# Reshaping a minibinder against a CS domain-containing protein

The target was the CS domain-containing protein from Paralvinella palmiformis.

Target sequence: MAEGSLSDGRFPPEIVVSDDDPSRGYFTIIMTIPKMRVKSSWKGVKRIIEVENGKQKIDINNESVSVHIQIQDDGKTMTYSYVKKLPEDVIPIKCDFKLKKEQVRLTLRKKENNSWGQHSSHFMKRS

Starting minibinder sequence: QRRRGALAYTPEERRLDARYDRILFRFQRRVIRGEASPAEKRAFDEWQDRTYDRELDAIRARAQ

The two are predicted to dock like this:
Amino acid sequence: MAEGSLSDGRFPPEIVVSDDDPSRGYFTIIMTIPKMRVKSSWKGVKRIIEVENGKQKIDINNESVSVHIQIQDDGKTMTYSYVKKLPEDVIPIKCDFKLKKEQVRLTLRKKENNSWGQHSSHFMKRS
Amino acid sequence: QRRRGALAYTPEERRLDARYDRILFRFQRRVIRGEASPAEKRAFDEWQDRTYDRELDAIRARAQ
Repeated sequence: MAEGSLSDGRFPPEIVVSDDDPSRGYFTIIMTIPKMRVKSSWKGVKRIIEVENGKQKIDINNESVSVHIQIQDDGKTMTYSYVKKLPEDVIPIKCDFKLKKEQVRLTLRKKENNSWGQHSSHFMKRS
Repeated sequence: QRRRGALAYTPEERRLDARYDRILFRFQRRVIRGEASPAEKRAFDEWQDRTYDRELDAIRARAQ
């Protein structure tokens, strides 16, 4: 691969915060992706928000999350990656992600309603 | 209470997000009911993209 370091050179998100809501069984991860812009559109009645200046690949499985955002800004390409093994399973069909300017938000529905507050450093840890 | 290590997602940003989520919710109900024309949908998207970005940038500039 001619661009191995660029395609493999992944940066962590600039800032990651998490919020555990054990009363409702949700865990939220919010990450900042510098210079990420988004564009809104409609497909029928469904609102679509996508990365405007790059590409996105976001996967939420029962035991892991992965976010890969490629940004093109001022002729430069930057790739951000956030990949975490979850401390316990989630229910993927009840999970969601949302995009806003420079923000990716993951909302995870925990399969068992246990507290994840003790895992906050794991989620905020770089790489 | 939000963890200290990532103050870039401030209470002000959280309030901005909550406000725009409510605005989107109300507009999306109009879309589902067939009460928004294609032109109104485009105008909404253009306004939200521009205005949200401007307000977020202002919040972050004040936090510098």

All structures and effects on binding described here were computed, not measured.

## The second helix and the N-terminal loop

The first variant carried Asp45Asn, in the binder's second helix. The aspartate had rested against target Ser40, hydrogen-bonded to target Trp42 and formed a salt bridge with target Arg47. Predicted binding was stronger, and the variant became the incumbent, the design on which further changes were made. Asn45 lay against target Ser40 and Trp42 and hydrogen-bonded to Trp42 and Arg47, while binder Lys41 gained a backbone hydrogen bond to Trp42. A better fit around the tryptophan may have outweighed the loss of the salt bridge and of contacts made by binder Asp17, Gln48 and Leu56.

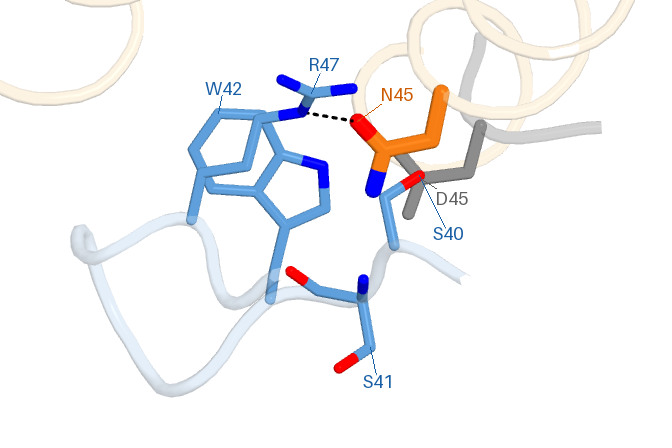
Asp45Asn, with the old side chain in gray, the new one in orange, and target Ser40, Ser41, Trp42 and Arg47 in blue. Here and below, any dashes link polar atoms that lie close in one sampled model; the text goes by what most predictions agree on, which may be fewer bonds.

One helical turn along, Gln48Phe replaced a glutamine that now only grazed target Arg47. This variant scored above the incumbent and took its place. The phenyl ring settled against Arg47, and binder Asn45 picked up a hydrogen bond to target Ser40. Arginine's flat guanidinium group and aliphatic stem both make good partners for an aromatic ring, which probably explained the gain.

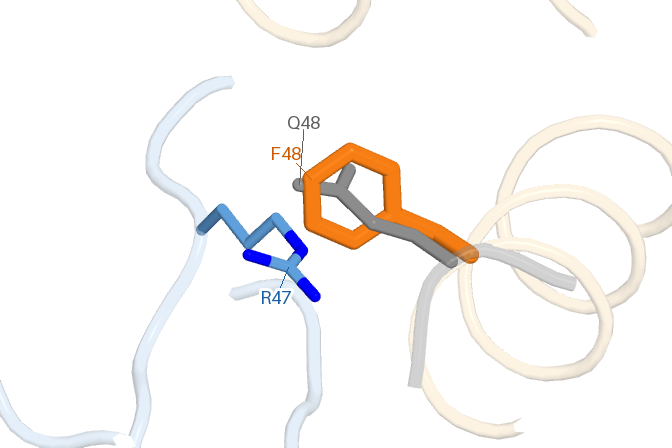
Gln48Phe beside target Arg47.

Leu7Met altered the binder's N-terminal loop, where the leucine had no lasting contact with the target. Predicted binding was essentially unchanged, and the incumbent stayed. Methionine found no stable partner either.

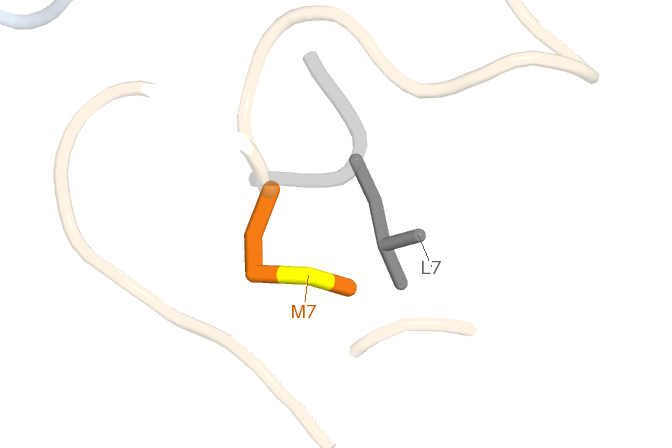
Leu7Met, with no target residue near enough to be drawn.

Back on the second helix, Asp49Tyr removed a carboxylate that hydrogen-bonded to target Ser40 and paired with target Arg47. The variant was far inferior by the score and was discarded. It could not be placed reliably on the target, so its contacts were unknown. Presumably a bulky, neutral ring could not stand in for a short acid between a serine and an arginine.

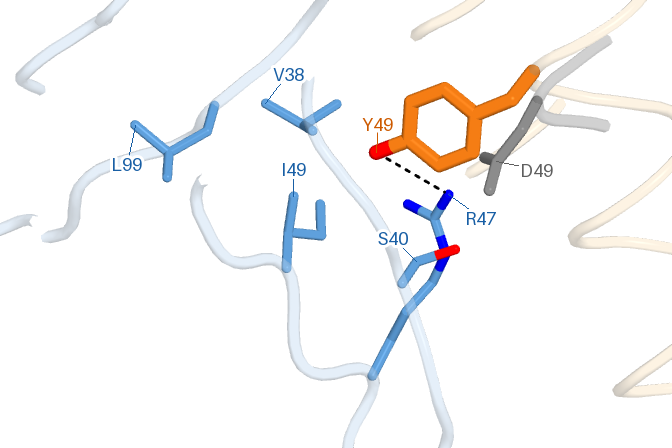
Asp49Tyr among target Val38, Ser40, Arg47, Ile49 and Leu99.

Lys41Gly stripped the side chain from a binder residue that leaned on target Trp42 and hydrogen-bonded to the backbone of target Gly44. Predicted binding was weaker, so lysine was retained. Glycine preserved the backbone hydrogen bond to Trp42, but the packing and the link to Gly44 disappeared, as did the hydrogen bond from binder Asn45 to target Ser40. Those losses were the likely cost, perhaps compounded by glycine's poor helix propensity.

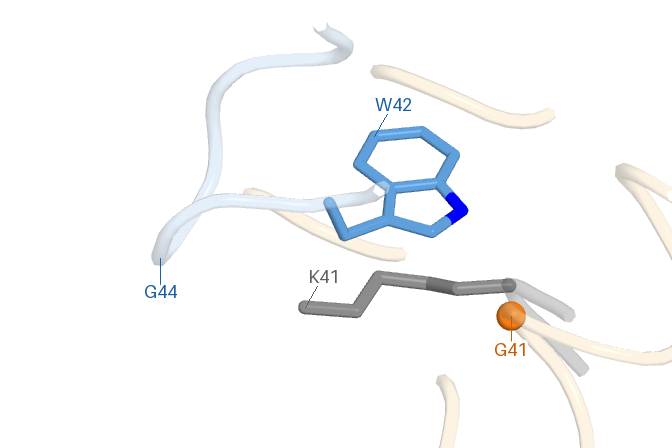
Lys41Gly next to target Trp42 and Gly44.

The next variant combined Leu7Met, Phe44Asp and Arg60Trp. In the incumbent, Leu7 had no settled partner, Phe44 only brushed target Trp42, and Arg60 formed a salt bridge with target Glu102. The combination scored far above the incumbent, and all three changes were carried forward.

The binder shifted on the target. Asp44 lay against target Trp42, hydrogen-bonded to it and formed a salt bridge with target Arg47. Trp60 rested on target Lys101, while Met7 merely skimmed target Val16, Ile30 and Gln103. Elsewhere, binder Glu13 paired with target Lys100, binder Leu24 reached Trp42, and binder Tyr9 moved its packing from target Ile30 to Arg105. Binder Lys41 gave up its hydrogen bonds to target Trp42 and Gly44. An acid linking Trp42 and Arg47 was an attractive explanation, and Leu7Met alone had done little, but this variant could not apportion the credit.

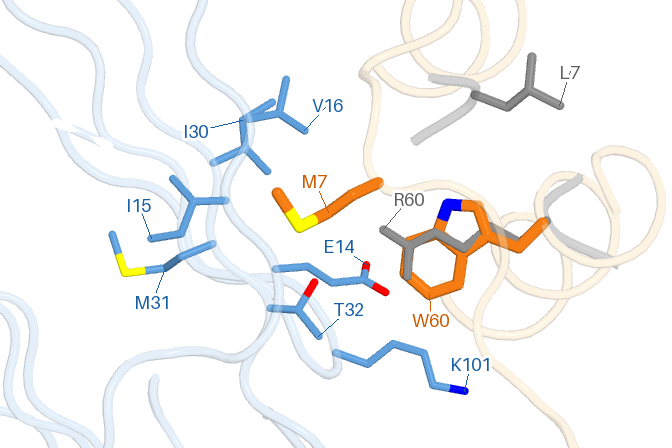
Leu7Met and Arg60Trp, with the old binder laid onto the new pose and target residues including Val16, Ile30, Thr32 and Lys101.

## Around target Trp42 and Arg47

Lys41Ile exchanged a binder lysine whose remaining contact was its packing against target Trp42. Predicted binding was much weaker, and the change was dropped. No dependable binding arrangement emerged. Hydrophobicity alone was apparently not enough here, and a short, β-branched side chain may have been unable to follow the indole as lysine's flexible stem did.

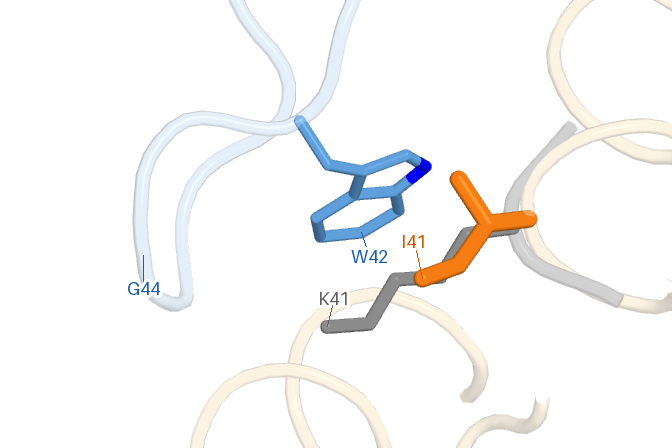
Lys41Ile near target Trp42 and Gly44, with the variant laid onto the earlier design's pose.

Asp44Gln put a longer, neutral amide in place of the binder acid that engaged both target Trp42 and Arg47. It scored far below the incumbent. Gln44 held no persistent contact with the target, and binder Leu24 and Gln28 both came away from Trp42. Binder Lys41 and Asn45 recovered some of their earlier interactions, evidently without compensating. This single change suggested that the incumbent depended on Asp44, probably for both its charge and its short reach.

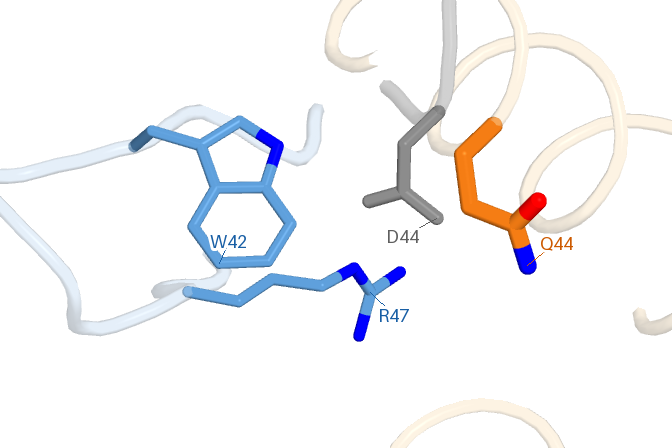
Asp44Gln with target Trp42 and Arg47.

On the binder's first helix, Phe27Trp enlarged a ring that sat against target Trp42. By the score the result was greatly inferior, and phenylalanine stayed. The modelled complex was too uncertain to interpret, although with so many binder side chains gathered around Trp42, there may simply have been no room for a larger ring.

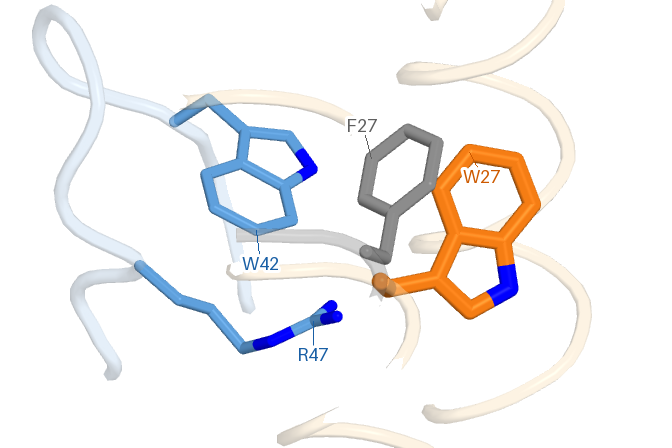
Phe27Trp alongside target Trp42 and Arg47.

Lys41Arg kept the positive charge of the binder lysine lying against target Trp42 but broadened its tip. Predicted binding was far weaker than the incumbent's. Arg41 still touched Trp42 and made a backbone hydrogen bond to it, and binder Tyr9 and Asn45 gained contacts too. However, binder Leu24 and Asp44 both lost their hold on Trp42. The guanidinium group may have been accommodated at their expense, which, taken with glycine and isoleucine, pointed to a preference for lysine's long, slender shape.

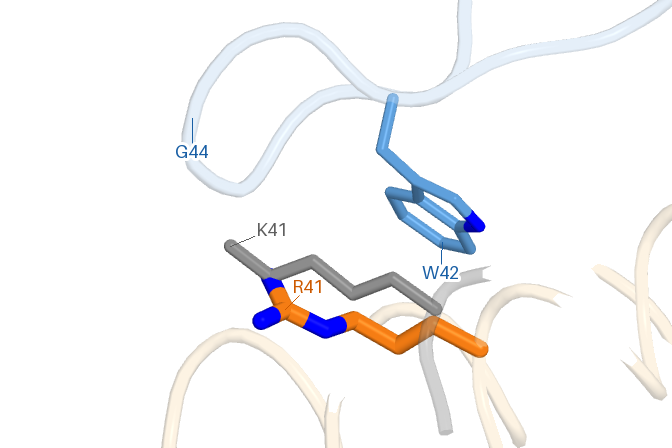
Lys41Arg beside target Trp42 and Gly44.

## The Lys100 patch and positions across the binding face

Glu13Lys, Phe48Val and Leu56Met came together. Binder Glu13 had formed a salt bridge with target Lys100, Phe48 had covered target Arg47 and Ile49, and Leu56 had lain against Lys100. The variant scored far below the incumbent, and none of its changes was kept. Its position on the target was unresolved. Reversing a charge beside Lys100 and removing the ring from Arg47 were both plausible liabilities, but neither could be separated from the other or from the methionine.

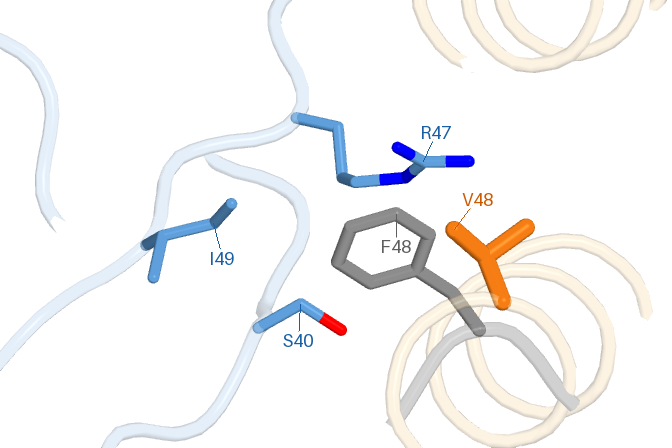
Phe48Val with target Ser40, Arg47 and Ile49, the variant laid onto the earlier design's pose.

Another variant joined Tyr9His, Ile32Leu and Leu56Glu, at binder positions that had contacted target Arg105, Val45 and Lys100, respectively. Predicted binding was much weaker, leaving the incumbent in place. Again there was no trustworthy complex to inspect. A glutamate near Lys100 might have looked complementary, but each change altered a packing side chain, and any of them could have been responsible.

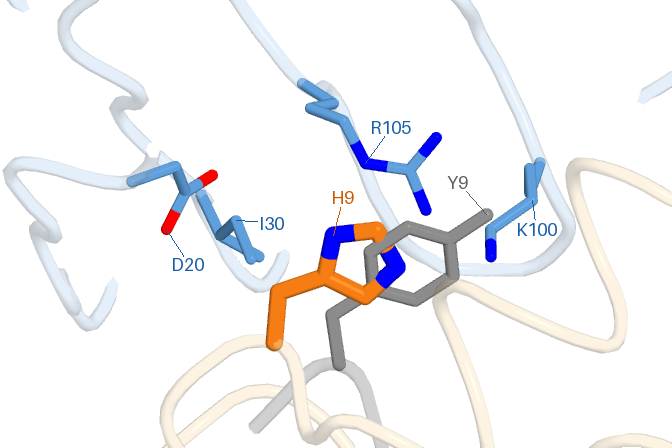
Tyr9His among target Asp20, Ile30, Lys100 and Arg105.

## The N-terminal loop and the helix faces

Arg4Ala shortened a binder loop residue that made only glancing contact with target Thr32, Lys101 and Glu102. It scored about level with the incumbent and was not adopted. Alanine had no consistent partner, suggesting that the arginine's marginal contacts had contributed little.

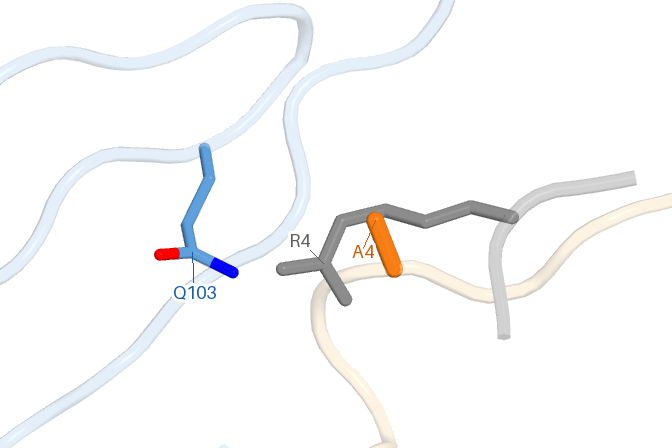
Arg4Ala and target Gln103, with the old binder laid onto the new pose.

In the first helix, Gln28Arg replaced a glutamine that lay against target Trp42 and hydrogen-bonded to the backbone of target Val45. This variant was far inferior by the score and was set aside. Arg28 still touched Trp42, but the bond to Val45 was gone and the binder moved. Although binder Asn45 gained a hydrogen bond to target Arg47, binder Leu24 and Asp44 lost their packing against Trp42, and binder Leu56 left target Lys100. The longer, charged side chain seemed to have unseated contacts well beyond its own.

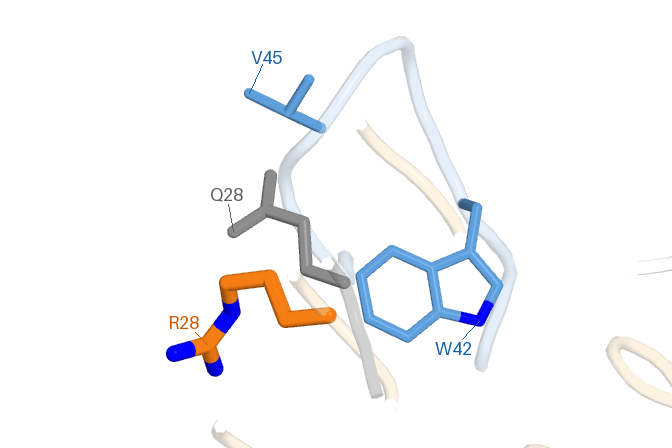
Gln28Arg near target Trp42 and Val45, with the old binder laid onto the new pose.

Leu56Arg changed the second-helix leucine that rested on target Lys100. Predicted binding was far weaker, and leucine was kept. Arg56 maintained the packing and added a hydrogen bond to the backbone of target Lys101, but it brought a positive charge close to Lys100. Binder Leu24 and Asp44 also lost contact with target Trp42, while binder Lys41 and Asn45 gained interactions with it. Repulsion probably outweighed the new hydrogen bond and may have driven this more distant rearrangement.

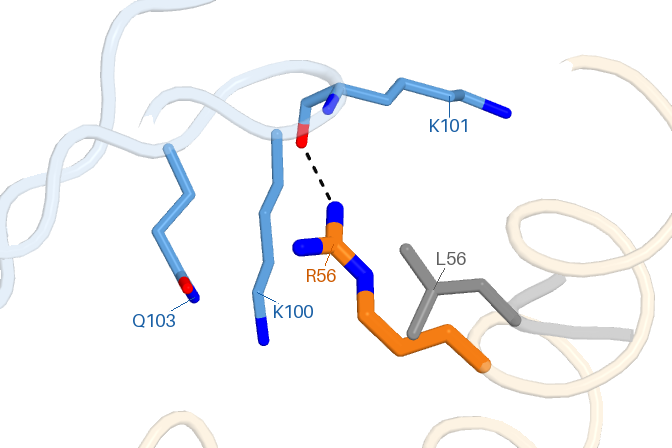
Leu56Arg with target Lys100, Lys101 and Gln103.

Met7Thr placed a small polar residue in the binder loop, where methionine had lightly brushed target Val16, Ile30 and Gln103. Predicted binding was about the same, so the incumbent stood. Threonine made similarly faint contact with target Val16, Ile30 and Thr32, consistent with a peripheral position indifferent to leucine, methionine or threonine.

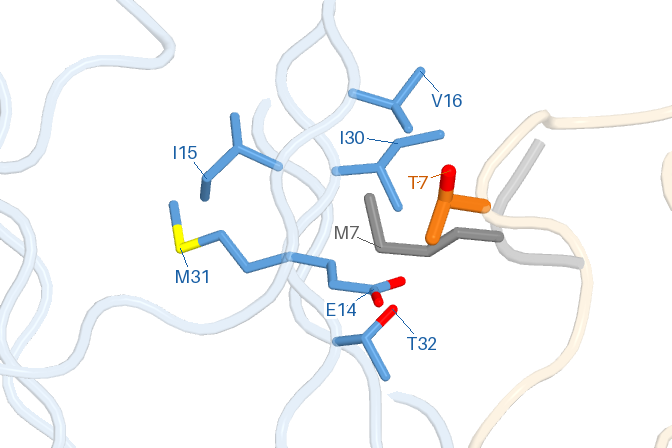
Met7Thr near target Glu14, Ile15, Val16, Ile30, Met31 and Thr32.

## The interface as a whole

The best design overall carried Leu7Met, Phe44Asp, Asp45Asn, Gln48Phe and Arg60Trp. It scored far above the starting design, and its interface was predicted with confidence.

Final minibinder sequence: QRRRGAMAYTPEERRLDARYDRILFRFQRRVIRGEASPAEKRADNEWFDRTYDRELDAIWARAQ

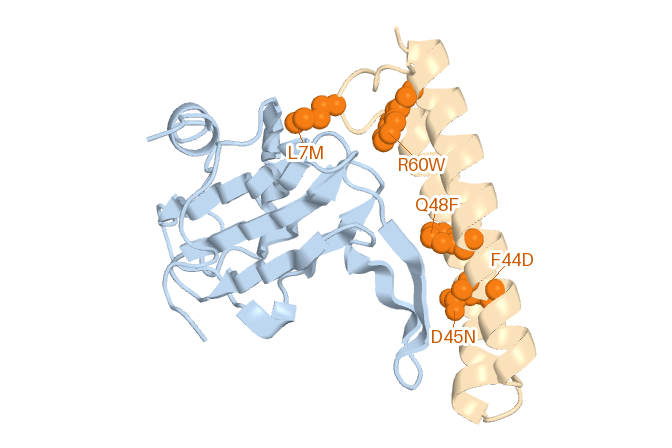
The final complex, with the target in pale blue, the binder in pale orange and the side chains that differ from the start as orange spheres.

The predictions favored a binder that fitted closely around target Trp42 and Arg47. Binder Leu24, Phe27, Gln28, Val31 and Lys41 surrounded the tryptophan, with Val31 and Ile32 covering target Val45. Among the side chains tried, the preference was for a phenyl ring at binder position 27, a neutral amide at 28 and lysine at 41. Along the second helix, the favored pattern was a short acid at 44 linking Trp42 and Arg47, asparagine at 45 and aspartate at 49 to hydrogen-bond with target Ser40, and an aromatic ring at 48 over target Arg47 and Ile49.

At the basic patch of target Lys100, Lys101 and Arg105, the best-scoring design offered acids at binder positions 13, 17 and 57, with aromatic or aliphatic packing from Tyr9, Tyr52, Leu56 and Trp60. Of these, only Leu56 was changed alone, so the case for the others rested mainly on modelled contacts. Binder loop positions 4 and 7 tolerated the changes tried.

The predictions argued against a positive charge beside target Lys100, bulkier rings at binder positions 27 and 49, and even conservative-looking exchanges around target Trp42. New hydrogen bonds elsewhere did not rescue variants in which binder Leu24 and Asp44 slipped off that tryptophan, so the computed results favored keeping that arrangement intact.